Substitutions in a nanobody against Gll3955

The target, Gll3955 protein from Gloeobacterales: MWRSGVLAGLAAGLVLPGLVSAQADIQNNYNGAYLEGRSVAEQNLKQAQFYKANLRGVDFSSSDLRGASLFAASLRGANFNKARLDDAELSNADLQGAKLDQAVLAGAYMTAARLKDVSVDGADFTGTIINNQQKTYQCGRATGTNGLTKRQTRRTLGC

The starting nanobody, numbered sequentially along its chain: QVQLVESGGGLVQAGGSLRLSCAASGSTSSIDAMGWYRQAPGKQRELVAVITSEGSTNYADSVEGRSTISSDNAKNTVYLQLSSLKPEDTAVYYCNAAAPSVRIPGRRIKYWGQGTQVTVSS

Every structure and binding outcome described here was computed rather than measured.

With T52->Y/P105->V/G106->L, predicted binding fell sharply, and the starting design remained the reference. In CDR3, P105 had rested against target Y51 and the G106 backbone had hydrogen-bonded to target S69, while T52 in CDR2 had grazed target I129. The candidate could not be placed reliably, perhaps because the larger side chains did not fit.

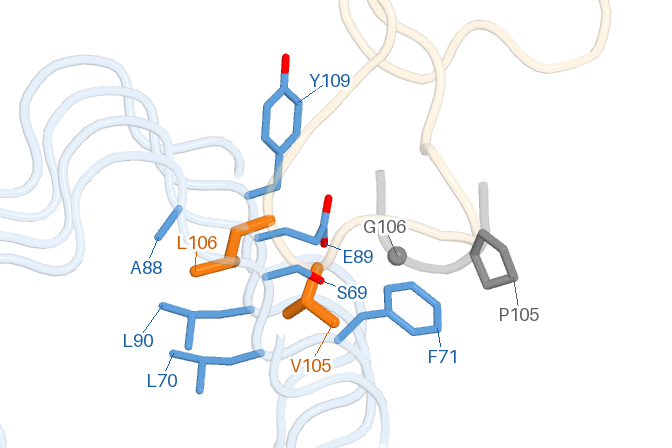
G106->L and P105->V near target S69 and F71, with the candidate laid onto the earlier pose (old side chains gray, new orange, target blue). Throughout, dashed lines are the polar contacts of just the one model drawn; the text follows the consensus of the predictions, so the two can differ.

Introduced into CDR1, D32->N was a predicted improvement and became the reference. The aspartate had no steady partner, whereas the asparagine brushed target Y109 and T111. Binder K110 gained a salt bridge to target D87, although binder D61 lost one to target R151. Removing a charge beside these uncharged target residues may have helped.

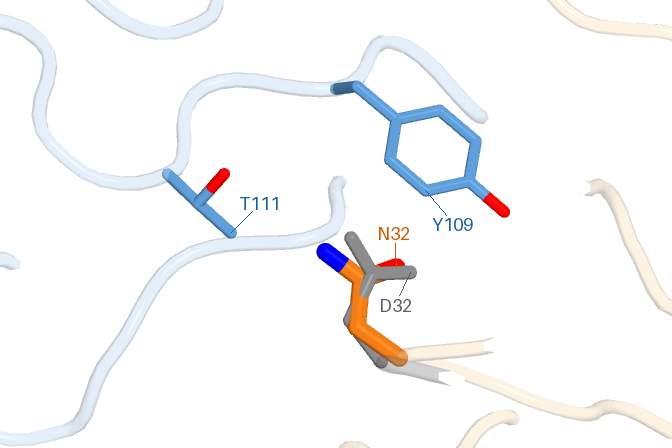
D32->N beside target Y109 and T111.

When S56->N was introduced into CDR2, the prediction was looser binding. The serine had hydrogen-bonded to target N132 and the backbone of target I130. The asparagine kept only the contact with target N131, so in this setting the missing bonds plausibly explained the decline.

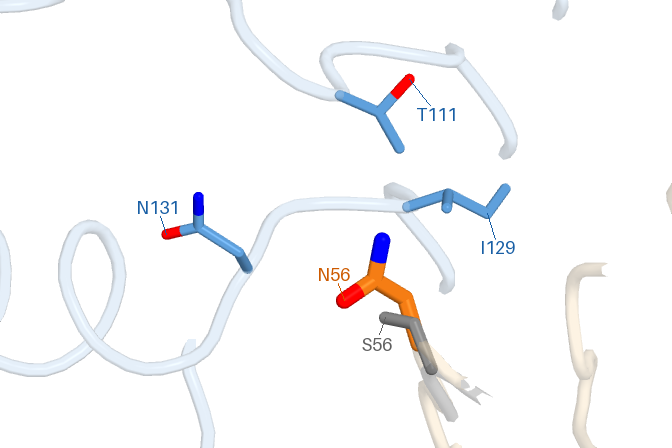
S56->N near target I129 and N131, with the old binder laid onto the new pose.

Predicted binding went down steeply with T57->S/I104->L/R108->S, and no dependable pose emerged. Binder R108 had formed a salt bridge with target E89 and lain against target Y109. Serine could supply neither the charge nor the reach, a likely cost, though the other two substitutions were not ruled out.

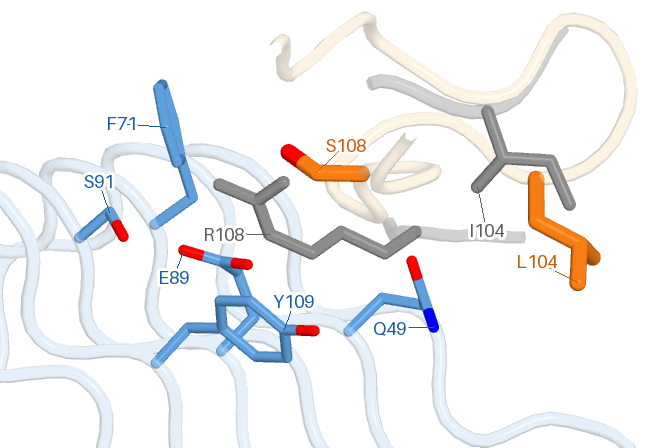
R108->S and I104->L near target Q49, E89 and Y109.

E54->D/S56->N/R103->E was a computed improvement and was carried forward. Like the glutamate, binder D54 touched target N131, but it added hydrogen bonds with target N132. Binder N56 now bonded to the target's I130 backbone and lay against its N131, N132 and K135, while position 103 had no steady contact before or after. Asparagine 56 had been unfavorable alone, so its value seemed to depend on context, possibly the shorter neighbor at 54.

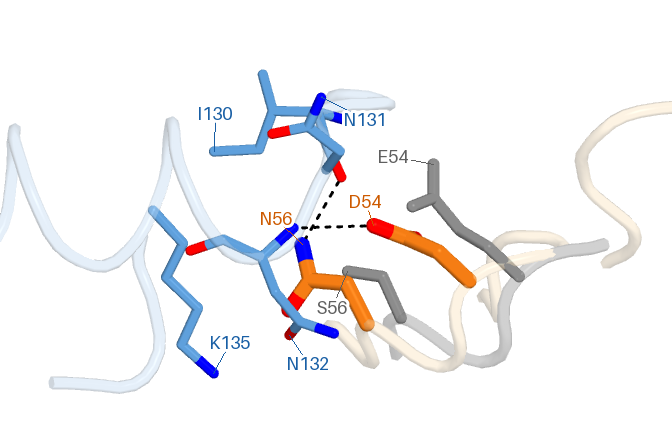
S56->N and E54->D beside target I130, N131, N132 and K135.

Introducing T28->I/I104->R gave tighter predicted binding and a new reference. Binder position 28 stayed clear of the target, and position 104 gave up a faint touch on target Q49. Binder R107 gained contact with target S69, but the contacts did not really explain the gain.

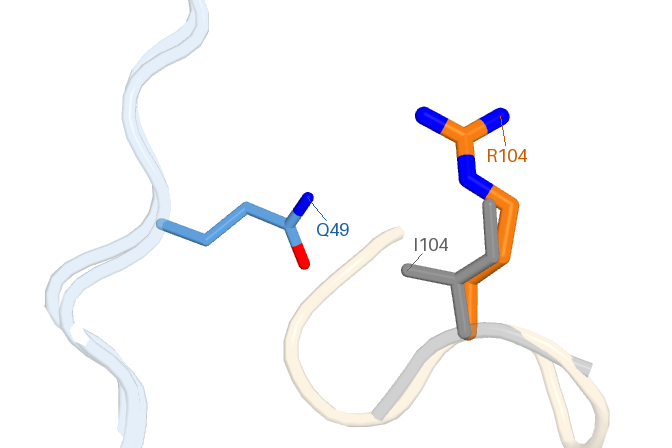
I104->R near target Q49.

With G106->V, predicted binding dropped a long way. The valine kept the backbone bond to target S69 and added contacts with target Y51 and F71, but neighboring binder R107 lost its hold on target Q47. A side chain here may have shifted the loop at a cost the new contacts could not repay.

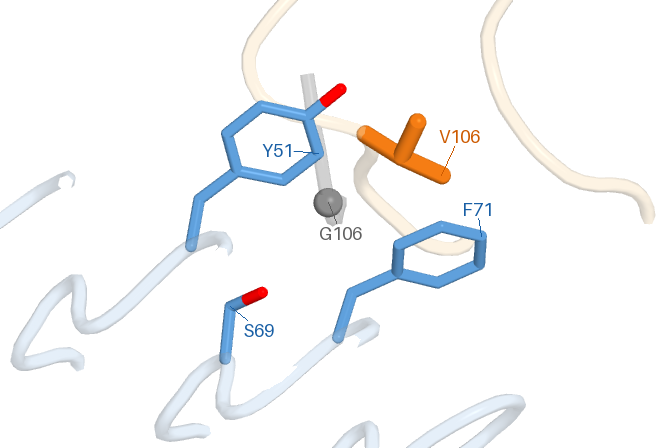
G106->V beside target Y51, S69 and F71.

N32->D/N56->S/R104->I, which restored three starting residues, was a large predicted setback. Binder position 32 lost the hydrogen bond to target T111 that it made in the reference, and position 56 lost those to target I130 and K135, though it gained one to N132. Binder D54 also let go of target N131. The result suggested that the restored positions mattered, without ranking them.

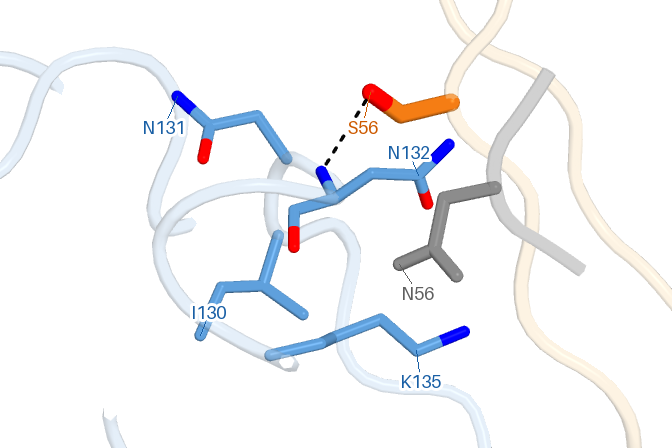
N56->S beside target I130, N131, N132 and K135.

When D54->E/G106->Y was introduced, modelled binding was much looser and the pose was uncertain. The first substitution lengthened a binder residue that had fitted against target N131 and N132. The second put a bulky ring where glycine had bonded to target S69. Either could have disturbed the fit.

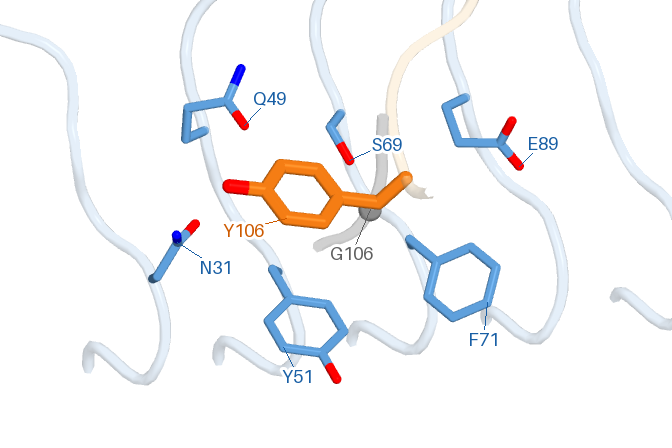
G106->Y near target Q49, Y51, S69 and F71.

Predicted binding declined with G106->Y/R107->V. The tyrosine kept the S69 bond and reached target Q49, Y51 and F71, but binder P105 lost contact with Y51. Binder R107 had hydrogen-bonded to the target's Q47 side chain and its Q47 and G67 backbones. Valine, short and nonpolar, only skimmed target Q49, and the ring's contacts apparently did not compensate.

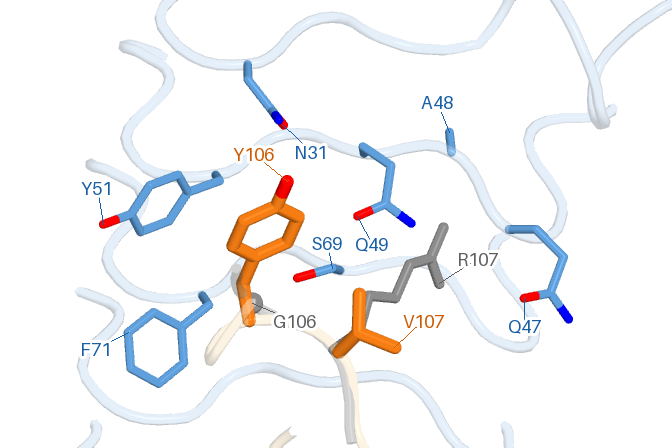
G106->Y and R107->V near target Q47, Q49, Y51 and F71.

In CDR2, G55->Y/N58->L was a severe computed setback that left no trustworthy pose. Binder N58 had hydrogen-bonded to the backbones of target F125, G127 and T156, which a leucine side chain cannot do. Replacing the small G55, close to target N132, may also have strained the loop.

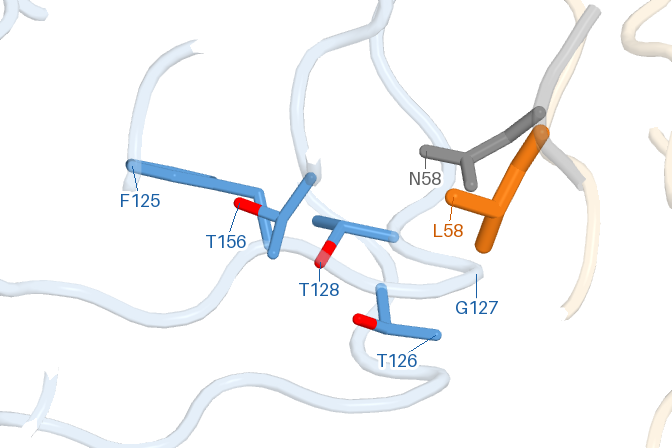
N58->L near target F125, G127 and T156, with the candidate laid onto the earlier pose.

Introducing N58->Y/P105->E/G106->I gave far looser predicted binding, again without a reliable placement. It removed the binder's compact amide at 58 together with the proline and glycine facing target Y51 and S69. With both CDR2 and CDR3 altered, no single cause could be identified.

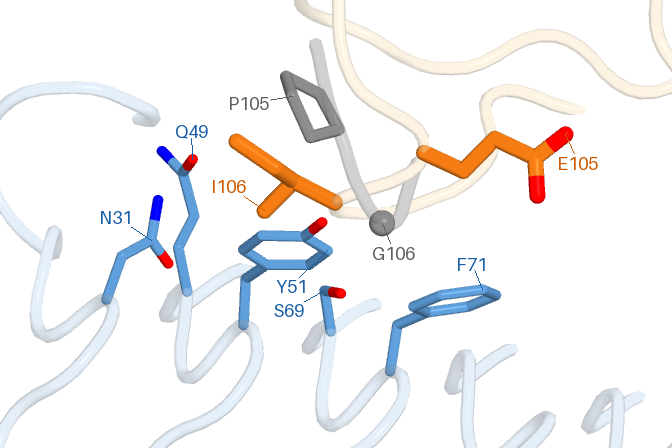
G106->I and P105->E near target Q49, Y51, S69 and F71.

With D54->A/R108->H, predicted binding fell heavily and the complex could not be modelled with confidence. Alanine removed the binder's carboxylate beside target N131 and N132. Histidine, shorter than arginine and mostly uncharged, was probably a poor partner for target E89.

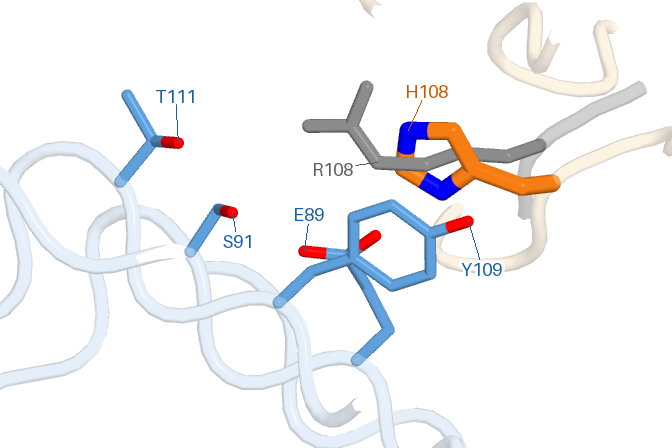
R108->H near target E89 and Y109.

D54->E/R107->M was a predicted setback. Binder E54 only grazed target N131 and N132, losing the aspartate's hydrogen bonds. Binder M107 lay against target Q49 and S69 but made no bonds to Q47 or G67. Both losses suggested that similar charge or length was not enough.

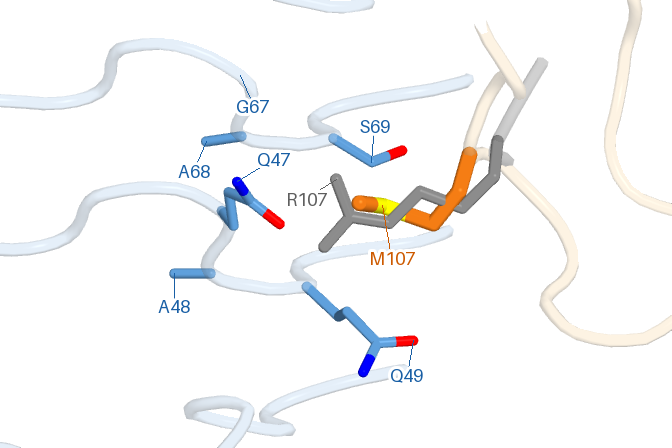
R107->M among target Q47, Q49, G67 and S69.

When A33->V/R107->F was introduced, computed binding was far looser. The ring at binder 107 touched target Q47, Q49, A68 and S69 without replacing the arginine's hydrogen bonds. In CDR1, position 33 traded target I129 for Y109, and binder N32, L47 and V50 lost their respective contacts with target T111, T126 and G127, suggesting a wider shift.

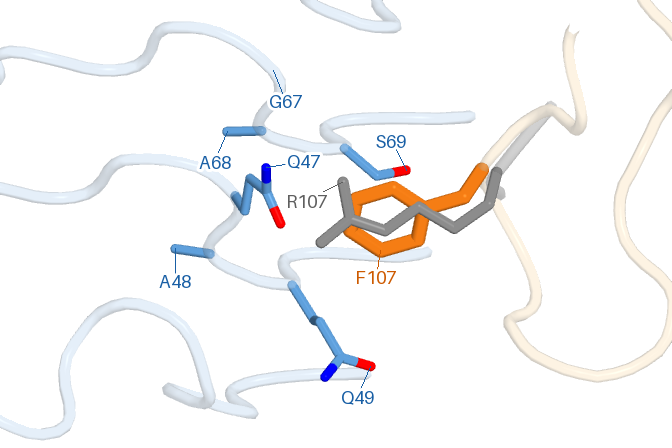
R107->F among target Q47, Q49, A68 and S69.

Predicted binding went down with N32->E/P105->A. Binder E32 kept the hydrogen bond to target T111, but A105 only brushed target Y51, and binder R107 lost its bond to target G67. Proline's rigidity may have supported the loop, although the added charge at 32 could also have contributed.

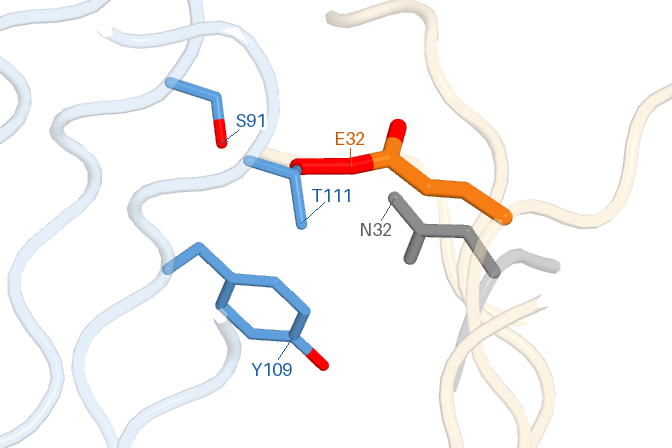
N32->E beside target S91, Y109 and T111.

The best design overall carried T28->I/D32->N/E54->D/S56->N/R103->E/I104->R. It had a confidently modelled interface and far better predicted binding than the start.

Its sequence: QVQLVESGGGLVQAGGSLRLSCAASGSISSINAMGWYRQAPGKQRELVAVITSDGNTNYADSVEGRSTISSDNAKNTVYLQLSSLKPEDTAVYYCNAAAPSVERPGRRIKYWGQGTQVTVSS

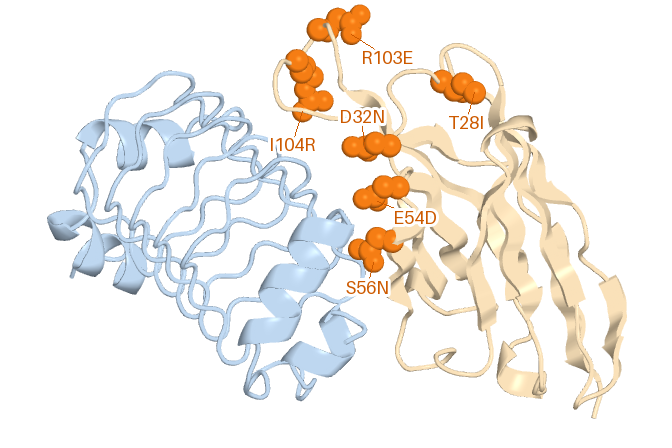
The final complex, with the target pale blue, the binder pale orange and side chains that differ from the start as orange spheres.

The predictions favored short polar side chains in the binder's CDR1 and CDR2: N32 at target T111, D54 together with N56 along target I130 to K135, and N58 against the target backbone at F125, G127 and T156. Nonpolar binder residues A33, L47 and V50 covered the target's T126 to I129 stretch, and binder D61 paired with target R151. In CDR3, the predictions favored P105 against target Y51, glycine at 106, and two arginines, R107 for target Q47 and G67 and R108 for target E89 and Y109. They disfavored candidates that added bulk at 106, put an acid at 32, or replaced N58 or either of those arginines, although only the valine at 106 was tried as a lone departure from its reference. Extra nonpolar contact did not appear to make up for lost hydrogen bonds.